# Mutating a nanobody against FliT

The target was the flagellar protein FliT from Paenibacillus.

Target sequence: MELIENLFQQLINKSEDLLRIFKTPPLPEDFNEVDHLFASRDELLEQLEQHLQRTAEVKQFTHIYNAWQTIELELRTIVQNTMQELDLKVKAAKNLHSQAQTNSNKYDSYLKQMPYGAFLDKKR

Starting nanobody: DVQLVESGGGLVQPGGSLRLSCAASGRTFDISAMGWFRQAPGKEREFVVAIKTNGRTSDAVSLEGRFTISRDNAKNTVYLQINSLRPEDTAVYYCASQLGGPLLGRNIDPFMNYWGQGTLVTVSS

Folding the sequences together gives this model.
């Protein structure tokens, strides 16, 4: 296997690993593996850049490069959708908190309308 | 689909400076590496300079740092600043984009996904 094709295959493998992580619930909470995969991907891209600059005809590698681009576009879509879903959950949690505070205020108002001893007479 | 439109070309005197712009349409600019290429009359198109999404740049060594690329992601635009213009810089300058990936030097034209129409820079003889 030619060195450049091997580097492209390694690059594809790293991007597929990232795609699998984000496609497979539960979503990551510890990002050490994800960060490592992105760093490895970036290193492979630097190596590919150096080798391709020294190669007279690079057209033969466009098919494998395009295959990698397809994976990266899917990865971007998944990450964007996940981020949007999380934003909606955060907004929903904020709305639930606001509703709970409103309800608590109502109950406090009702207690202020009742004699203190009426509820507590059974405790006395 | 992405469209790339260059502007800023024209006639300049040796020793002068010029700034080219490349406006990109489409929704993938933020994940695109951008580059400038040029083609002088009777010559093959050659790599000038590129900028990756992370801001790293790569330029042709033979141009001695006279060409500087920058990007403005808010405006979907890349710029090419050309300083100390020489008659041999006369060429059609093309903007190109590469969707997510290495933006490379010489011989990487086949990896570019989109090309602009070019803008002519003429340095006085």
């Amino acid at each position: 296997m030619e060195l450049i094709e091997n580097l492209f295959q390694q690059l594809i493998n790293k991007s597929e690993d990232l795609l699998r992580i984000f496609k497979t619930p539960p979503l990551p909470e510890d990002f050490n593996e994800v960060d490592h995969l992105f760093a490895s991907r970036d290193e492979l891209l630097e190596q590919l850049e150096q080798h391709l600059q020294r190669t007279a005809e690079v057209k033969q590698f466009t098919h494998i490069y395009n295959a990698w681009q397809t994976i990266e576009l899917e990865l971007r879509t998944i990450v964007q959708n996940t981020m949007q879903e999380l934003d909606l959950k955060v907004k929903a949690a904020k709305n639930l908190h606001s509703q709970a505070q409103t309800n608590s205020n109502k109950y406090d108002s009702y207690l202020k309308q009742m004699p203190y001893g009426a509820f507590l007479d059974k405790k006395r | 689909d992405v469209q790339l439109v260059e502007s800023g070309g024209g006639l300049v005197q040796p020793g002068g400076s010029l700034r080219l712009s490349c406006a990109a349409s489409g929704r993938t600019f933020d994940i695109s590496a951008m580059g400038w290429f040029r083609q002088a009359p009777g010559k093959e198109r050659e790599f000038v300079v590129a900028i990756k999404t992370n801001g790293r740049t790569s330029d042709a060594v033979s141009l001695e740092g006279r060409f500087t690329i920058s990007r403005d992601n808010a405006k979907n635009t890349v710029y090419l600043q050309i300083n100390s213009l020489r008659p041999e810089d006369t060429a059609v300058y093309y903007c190109a984009s590469q969707l997510g990936g290495p933006l490379l030097g010489r011989n990487i034209d086949p990896f570019m996904n989109y090309w602009g129409q070019g803008t002519l820079v003429t340095v006085s003889s």

Every structure and change in binding described here was computed, not measured.

1. P110L was predicted to be detrimental to binding, relative to the starting design. This CDR3 proline had rested against the target's V58 and K59, and with leucine the nanobody could not be placed reliably. The rigid ring may have shaped the loop, and the starting design remained the current lead.

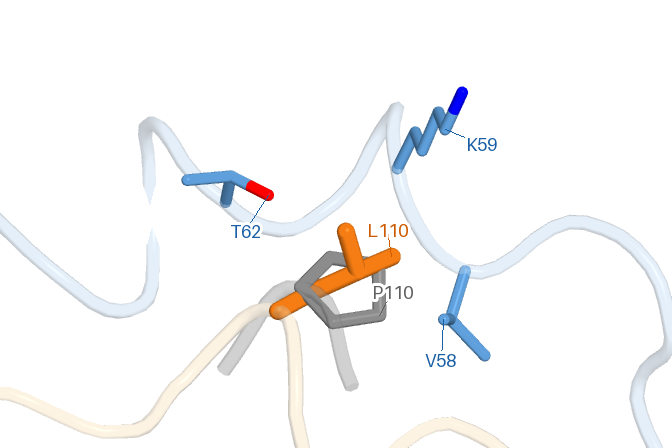
P110L near target V58, K59 and T62, with the old side chain gray, the new one orange and target residues blue. Each close-up shows one of several predicted models, with close polar atoms joined by dashes; the text follows the consensus of the predictions, so the two can differ.

2. The F29S and T53R variant looked, in prediction, like a far better binder, and became the current lead. Neither old residue had a steady target contact. The nanobody shifted, and the backbone of S29 in CDR1 hydrogen-bonded to target R76, although R53 in CDR2 brought a like charge near that arginine. Binder D30 now lay against target L73, and the backbone of binder L104 bonded to target E49. Neither mutation could be credited alone.

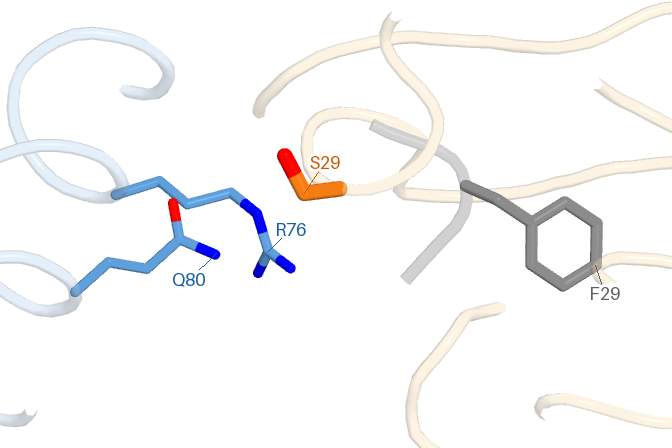
F29S near target R76 and Q80, with the old binder overlaid on the new pose.

3. The takeaway for G101P with L104F: predicted binding deteriorated. In CDR3, P101 kept the backbone hydrogen bond to target Y65 and added packing against W68 and E72, while F104 lost the backbone bond to target E49. Proline may have constrained the loop awkwardly, but the pairing left the cause open.

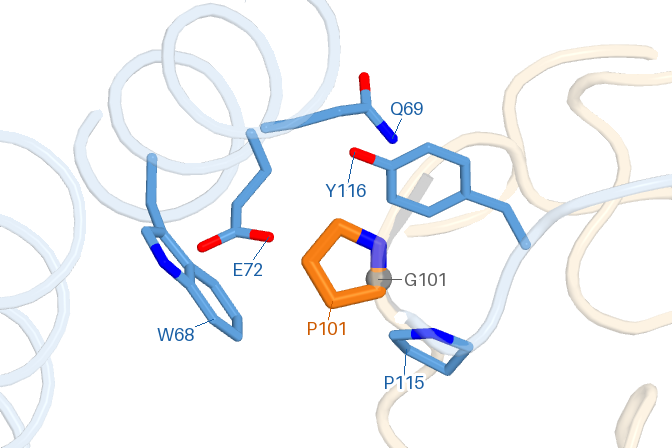
G101P near target W68, Q69 and E72, with the old binder overlaid on the new pose.

4. With S29D and G100L, the binder's modelled hold on the target loosened. D29 preserved the backbone bond to target R76. In CDR3, G100 had only grazed the target, whereas leucine lay against its E72, L73 and R76 and made a backbone bond to Q69. Binder D30 lost target L73, so the added bulk perhaps displaced a useful contact.

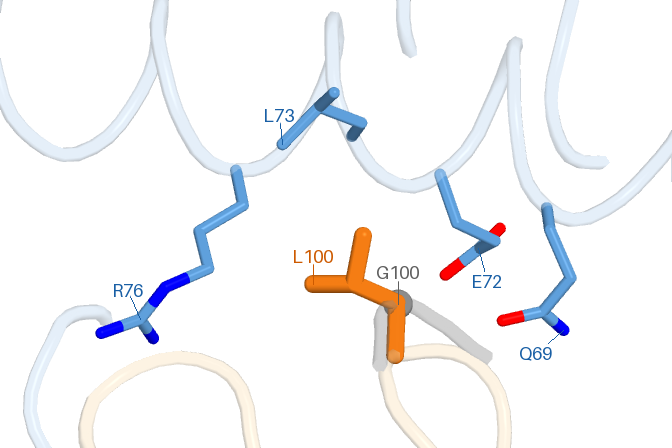
G100L near target Q69, E72, L73 and R76.

5. Versus the current lead, the P102A variant was predicted to be the stronger binder, and it was carried forward. Proline and alanine at this CDR3 position both merely brushed target L45, E49 and W68, so the contacts did not explain the gain. Removing the ring may have let the loop relax.

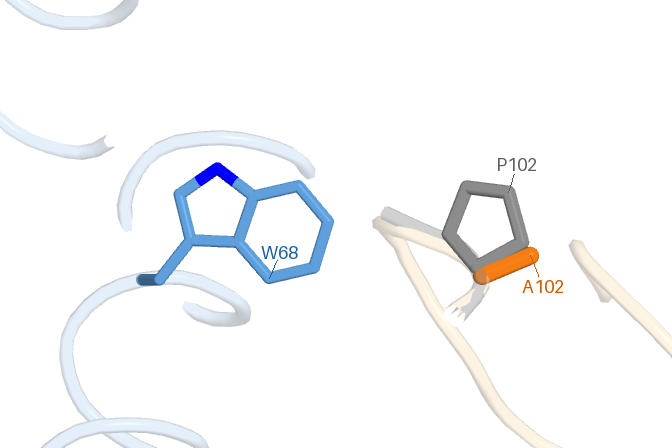
P102A near target W68.

6. L103G with I108Y was predicted to be highly detrimental to binding. In CDR3, L103 had nestled among target F8, L48, E49, L52 and Y65, while I108 hardly reached target V58. The variant had no dependable placement. Stripping a side chain from that largely hydrophobic patch was a plausible cause, though the tyrosine may have contributed.

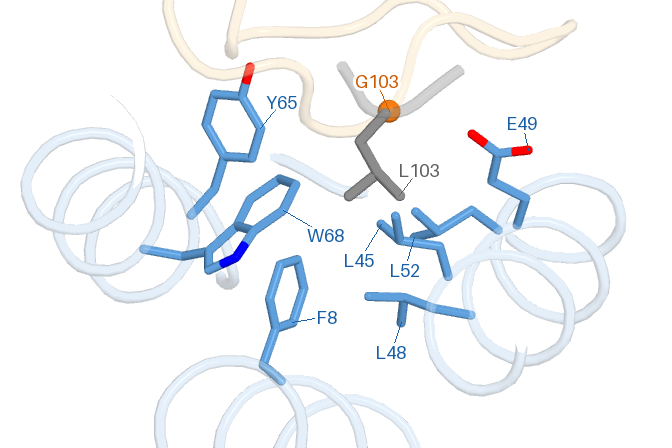
L103G overlaid on the earlier pose, near target F8, L48, E49, L52 and Y65.

7. The G100W variant looked like a far worse binder than the current lead in the predictions. Where glycine had made only glancing contact, tryptophan hydrogen-bonded to target Q69 and E72 and leaned on E72 and R76. Binder D30 traded target L73 for a salt bridge with R76. The new contacts apparently could not make up for glycine's small size or backbone freedom.

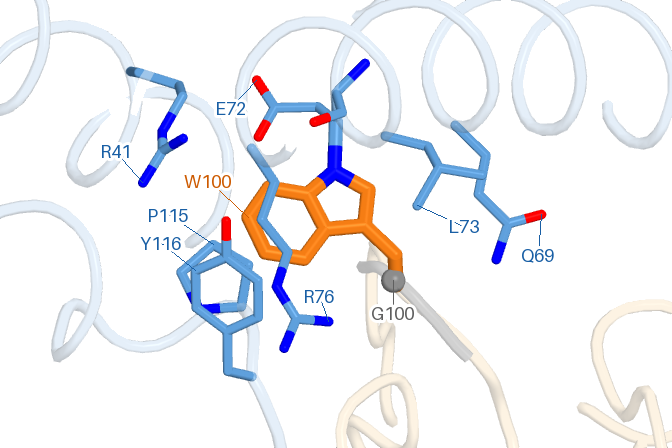
G100W near target Q69, E72, L73 and R76, with the old binder overlaid on the new pose.

8. The takeaway for S29L with D30V: computed binding deteriorated sharply. These CDR1 positions lost their respective contacts with target R76 and L73. The nanobody shifted, and its G101 and N113 lost hydrogen bonds to target Y65 and Q69. Making both residues hydrophobic seemed to unsettle the interface well beyond CDR1.

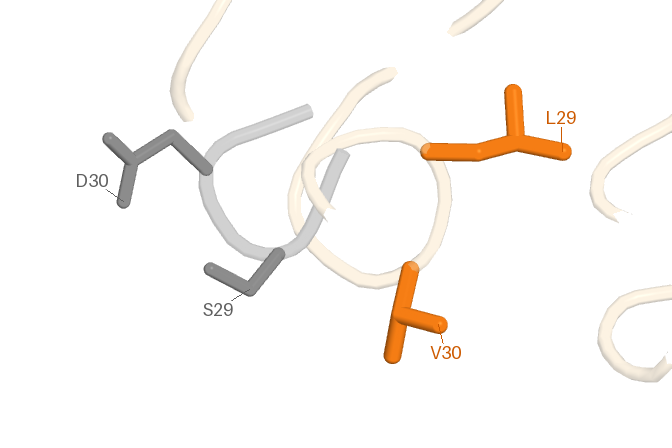
S29L and D30V, with the old binder overlaid on the new pose and no target residue close enough to draw.

9. With A33L, the predicted hold tightened, and this variant became the current lead. Neither residue at this CDR1 position touched the target steadily. Elsewhere, binder Q98 gained a hydrogen bond to target Y65, and L104 replaced L103 against target E49. The Q98 bond had also appeared in losing variants, so it was hardly a full explanation. Leucine may have helped indirectly, by supporting CDR3.

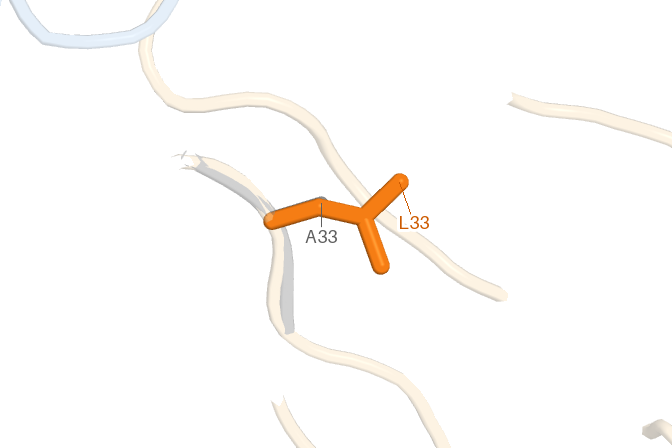
A33L, with the old binder overlaid on the new pose and no target residue close enough to draw.

10. Versus the current lead, the D30S and F111L variant was expected to be the weaker binder. F111 in CDR3 had spanned target V58, F61, T62 and Y65. Leucine kept only T62 and Y65, adding a backbone bond to the latter, while S30 just skimmed target L73 and R76. The pose shifted, and reduced packing at either site could have been responsible.

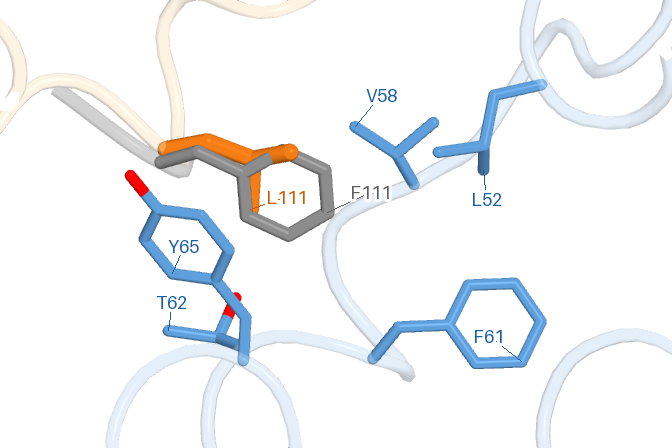
F111L near target L52, V58, F61, T62 and Y65.

11. G105L with F111I was computed to be strongly detrimental to binding. In CDR3, L105 settled against target L52 and Y65, where glycine had made little contact, but I111 left the phenylalanine's patch for target Q69. The nanobody moved, and its S29 and D30 lost target R76 and L73. An aliphatic residue again seemed a poor substitute for the ring, though L105 may also have competed for space.

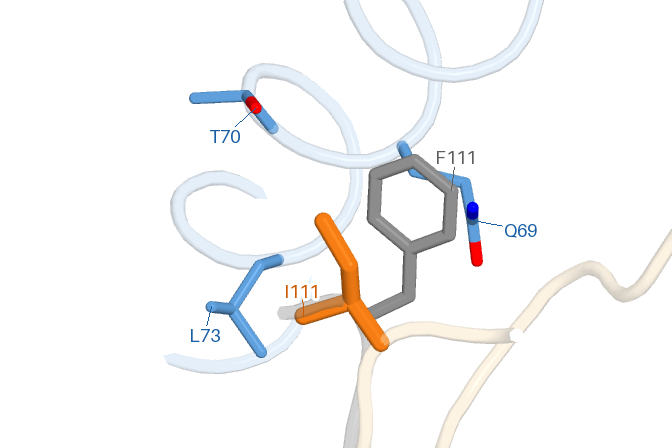
F111I near target Q69, T70 and L73, with the old binder overlaid on the new pose.

12. The G100Y and G101A variant looked, as modelled, like a much worse binder than the current lead. Y100 lay against target Q69 and L73, and A101 swapped the backbone bond to target Y65 for one to Q69. New contacts formed along the target's C-terminal stretch, including Y116, A118 and F119, while CDR1 let go of R76 and L73. The glycines may have been needed for both loops to sit well together.

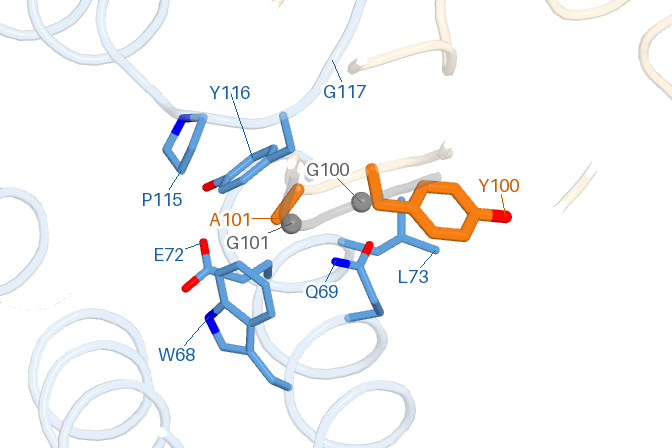
G100Y and G101A near target W68, Q69, E72, L73, P115 and Y116.

13. The takeaway for S32N: predicted binding deteriorated. This CDR1 serine had touched target Y116, and asparagine reached P115 as well. Binder D30 exchanged target L73 for a salt bridge with R76, while binder S29 and L99 lost backbone bonds to target R76 and Q69. Those losses presumably outweighed the gains.

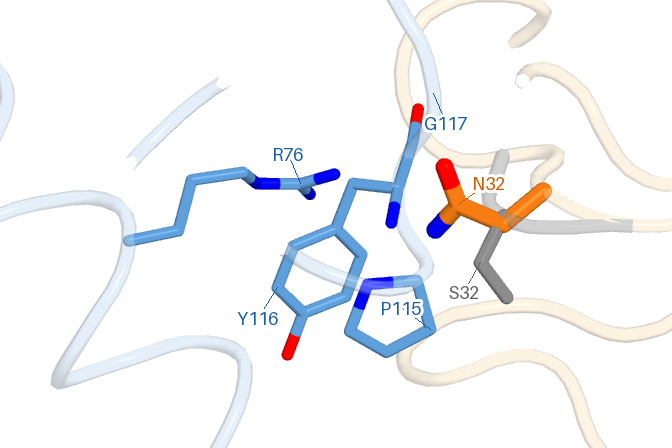
S32N near target R76, P115, Y116 and G117.

14. With L103V and L104F, the computed hold tightened, and both mutations entered the current lead. The shorter V103 kept target L52 and Y65, gave up F8 and L48, and picked up W68. F104 retained leucine's packing and backbone bond with target E49. Binder F111 now also reached target F8 and L52, perhaps because valine left it room. L104F had earlier appeared in a losing pair, so its value may have depended on its neighbours.

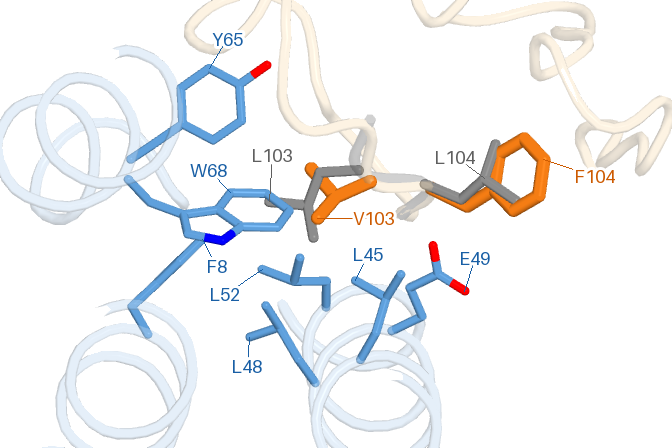
L103V and L104F near target F8, L48, E49, L52, Y65 and W68.

15. Versus the current lead, the N54E variant was predicted to be about an equally good binder, and it was not kept. Neither residue at this CDR2 position made a lasting target contact, which probably explained why the added charge mattered so little.

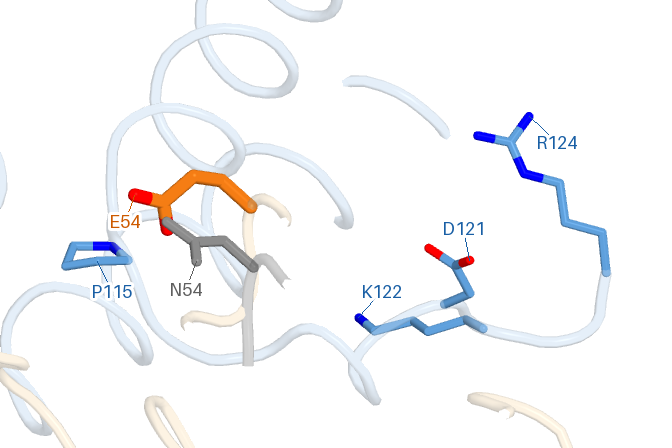
N54E near target P115, D121, K122 and R124.

16. G100R was predicted to be severely detrimental to binding. Arginine pressed against target Q69 and L73, which glycine had only brushed. Binder L99 and N113 lost their hydrogen bonds to Q69, and binder D30 lost L73. As with the other large residues tried here, the side chain seemed to crowd out existing contacts.

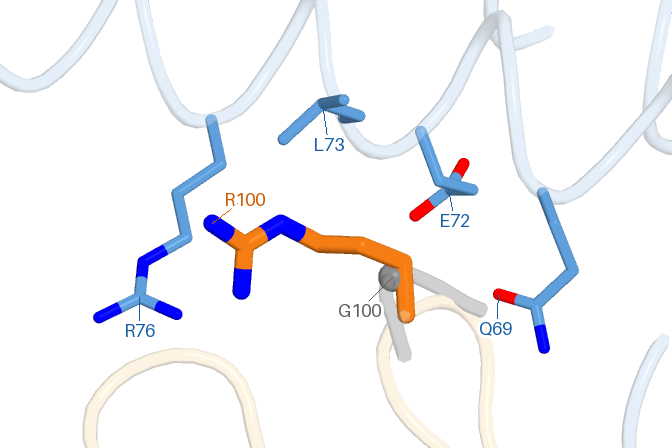
G100R near target Q69, E72, L73 and R76.

The best design was variant 14, carrying F29S, A33L, T53R, P102A, L103V and L104F. It was predicted to bind far better than the starting nanobody, with a confidently modelled interface.

Final sequence: DVQLVESGGGLVQPGGSLRLSCAASGRTSDISLMGWFRQAPGKEREFVVAIKRNGRTSDAVSLEGRFTISRDNAKNTVYLQINSLRPEDTAVYYCASQLGGAVFGRNIDPFMNYWGQGTLVTVSS

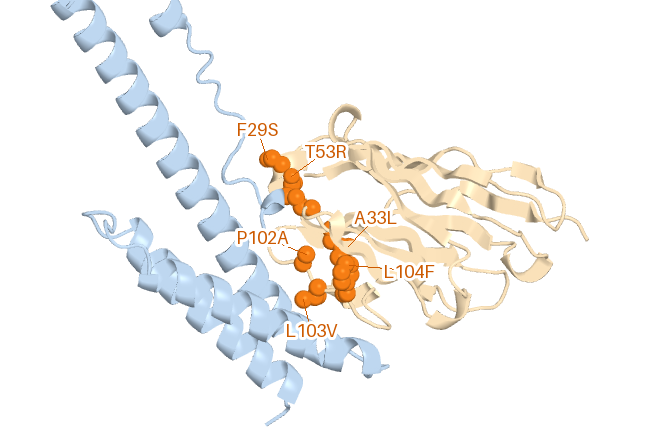
The final complex, with the target pale blue, the binder pale orange and side chains that differ from the start as orange spheres.

So what did FliT want from a binder? The predictions favored hydrophobic CDR3 packing: an aromatic F111 against target F8, L52, V58, F61, T62 and Y65, proline at 110 against V58 and K59, and an aliphatic residue at 103 against L52 and Y65, best as valine alongside F104. Polar contacts accompanied this core, although the residues making the following ones were never mutated: binder K52 and R56 formed salt bridges with target E49, while Q98 and N113 hydrogen-bonded to target Y65 and Q69.

The predictions also favored small residues from 100 to 102, leucine at 33, and the polar CDR1 pair of S29, introduced together with R53, and D30, set against target R76 and L73. They argued against bulk at 100, asparagine at 32, leucine at 110, and the paired changes that replaced F111 or removed the side chain at 103. Variants that pulled binder D30 away from target L73 were consistently predicted to bind worse, whatever contacts they gained.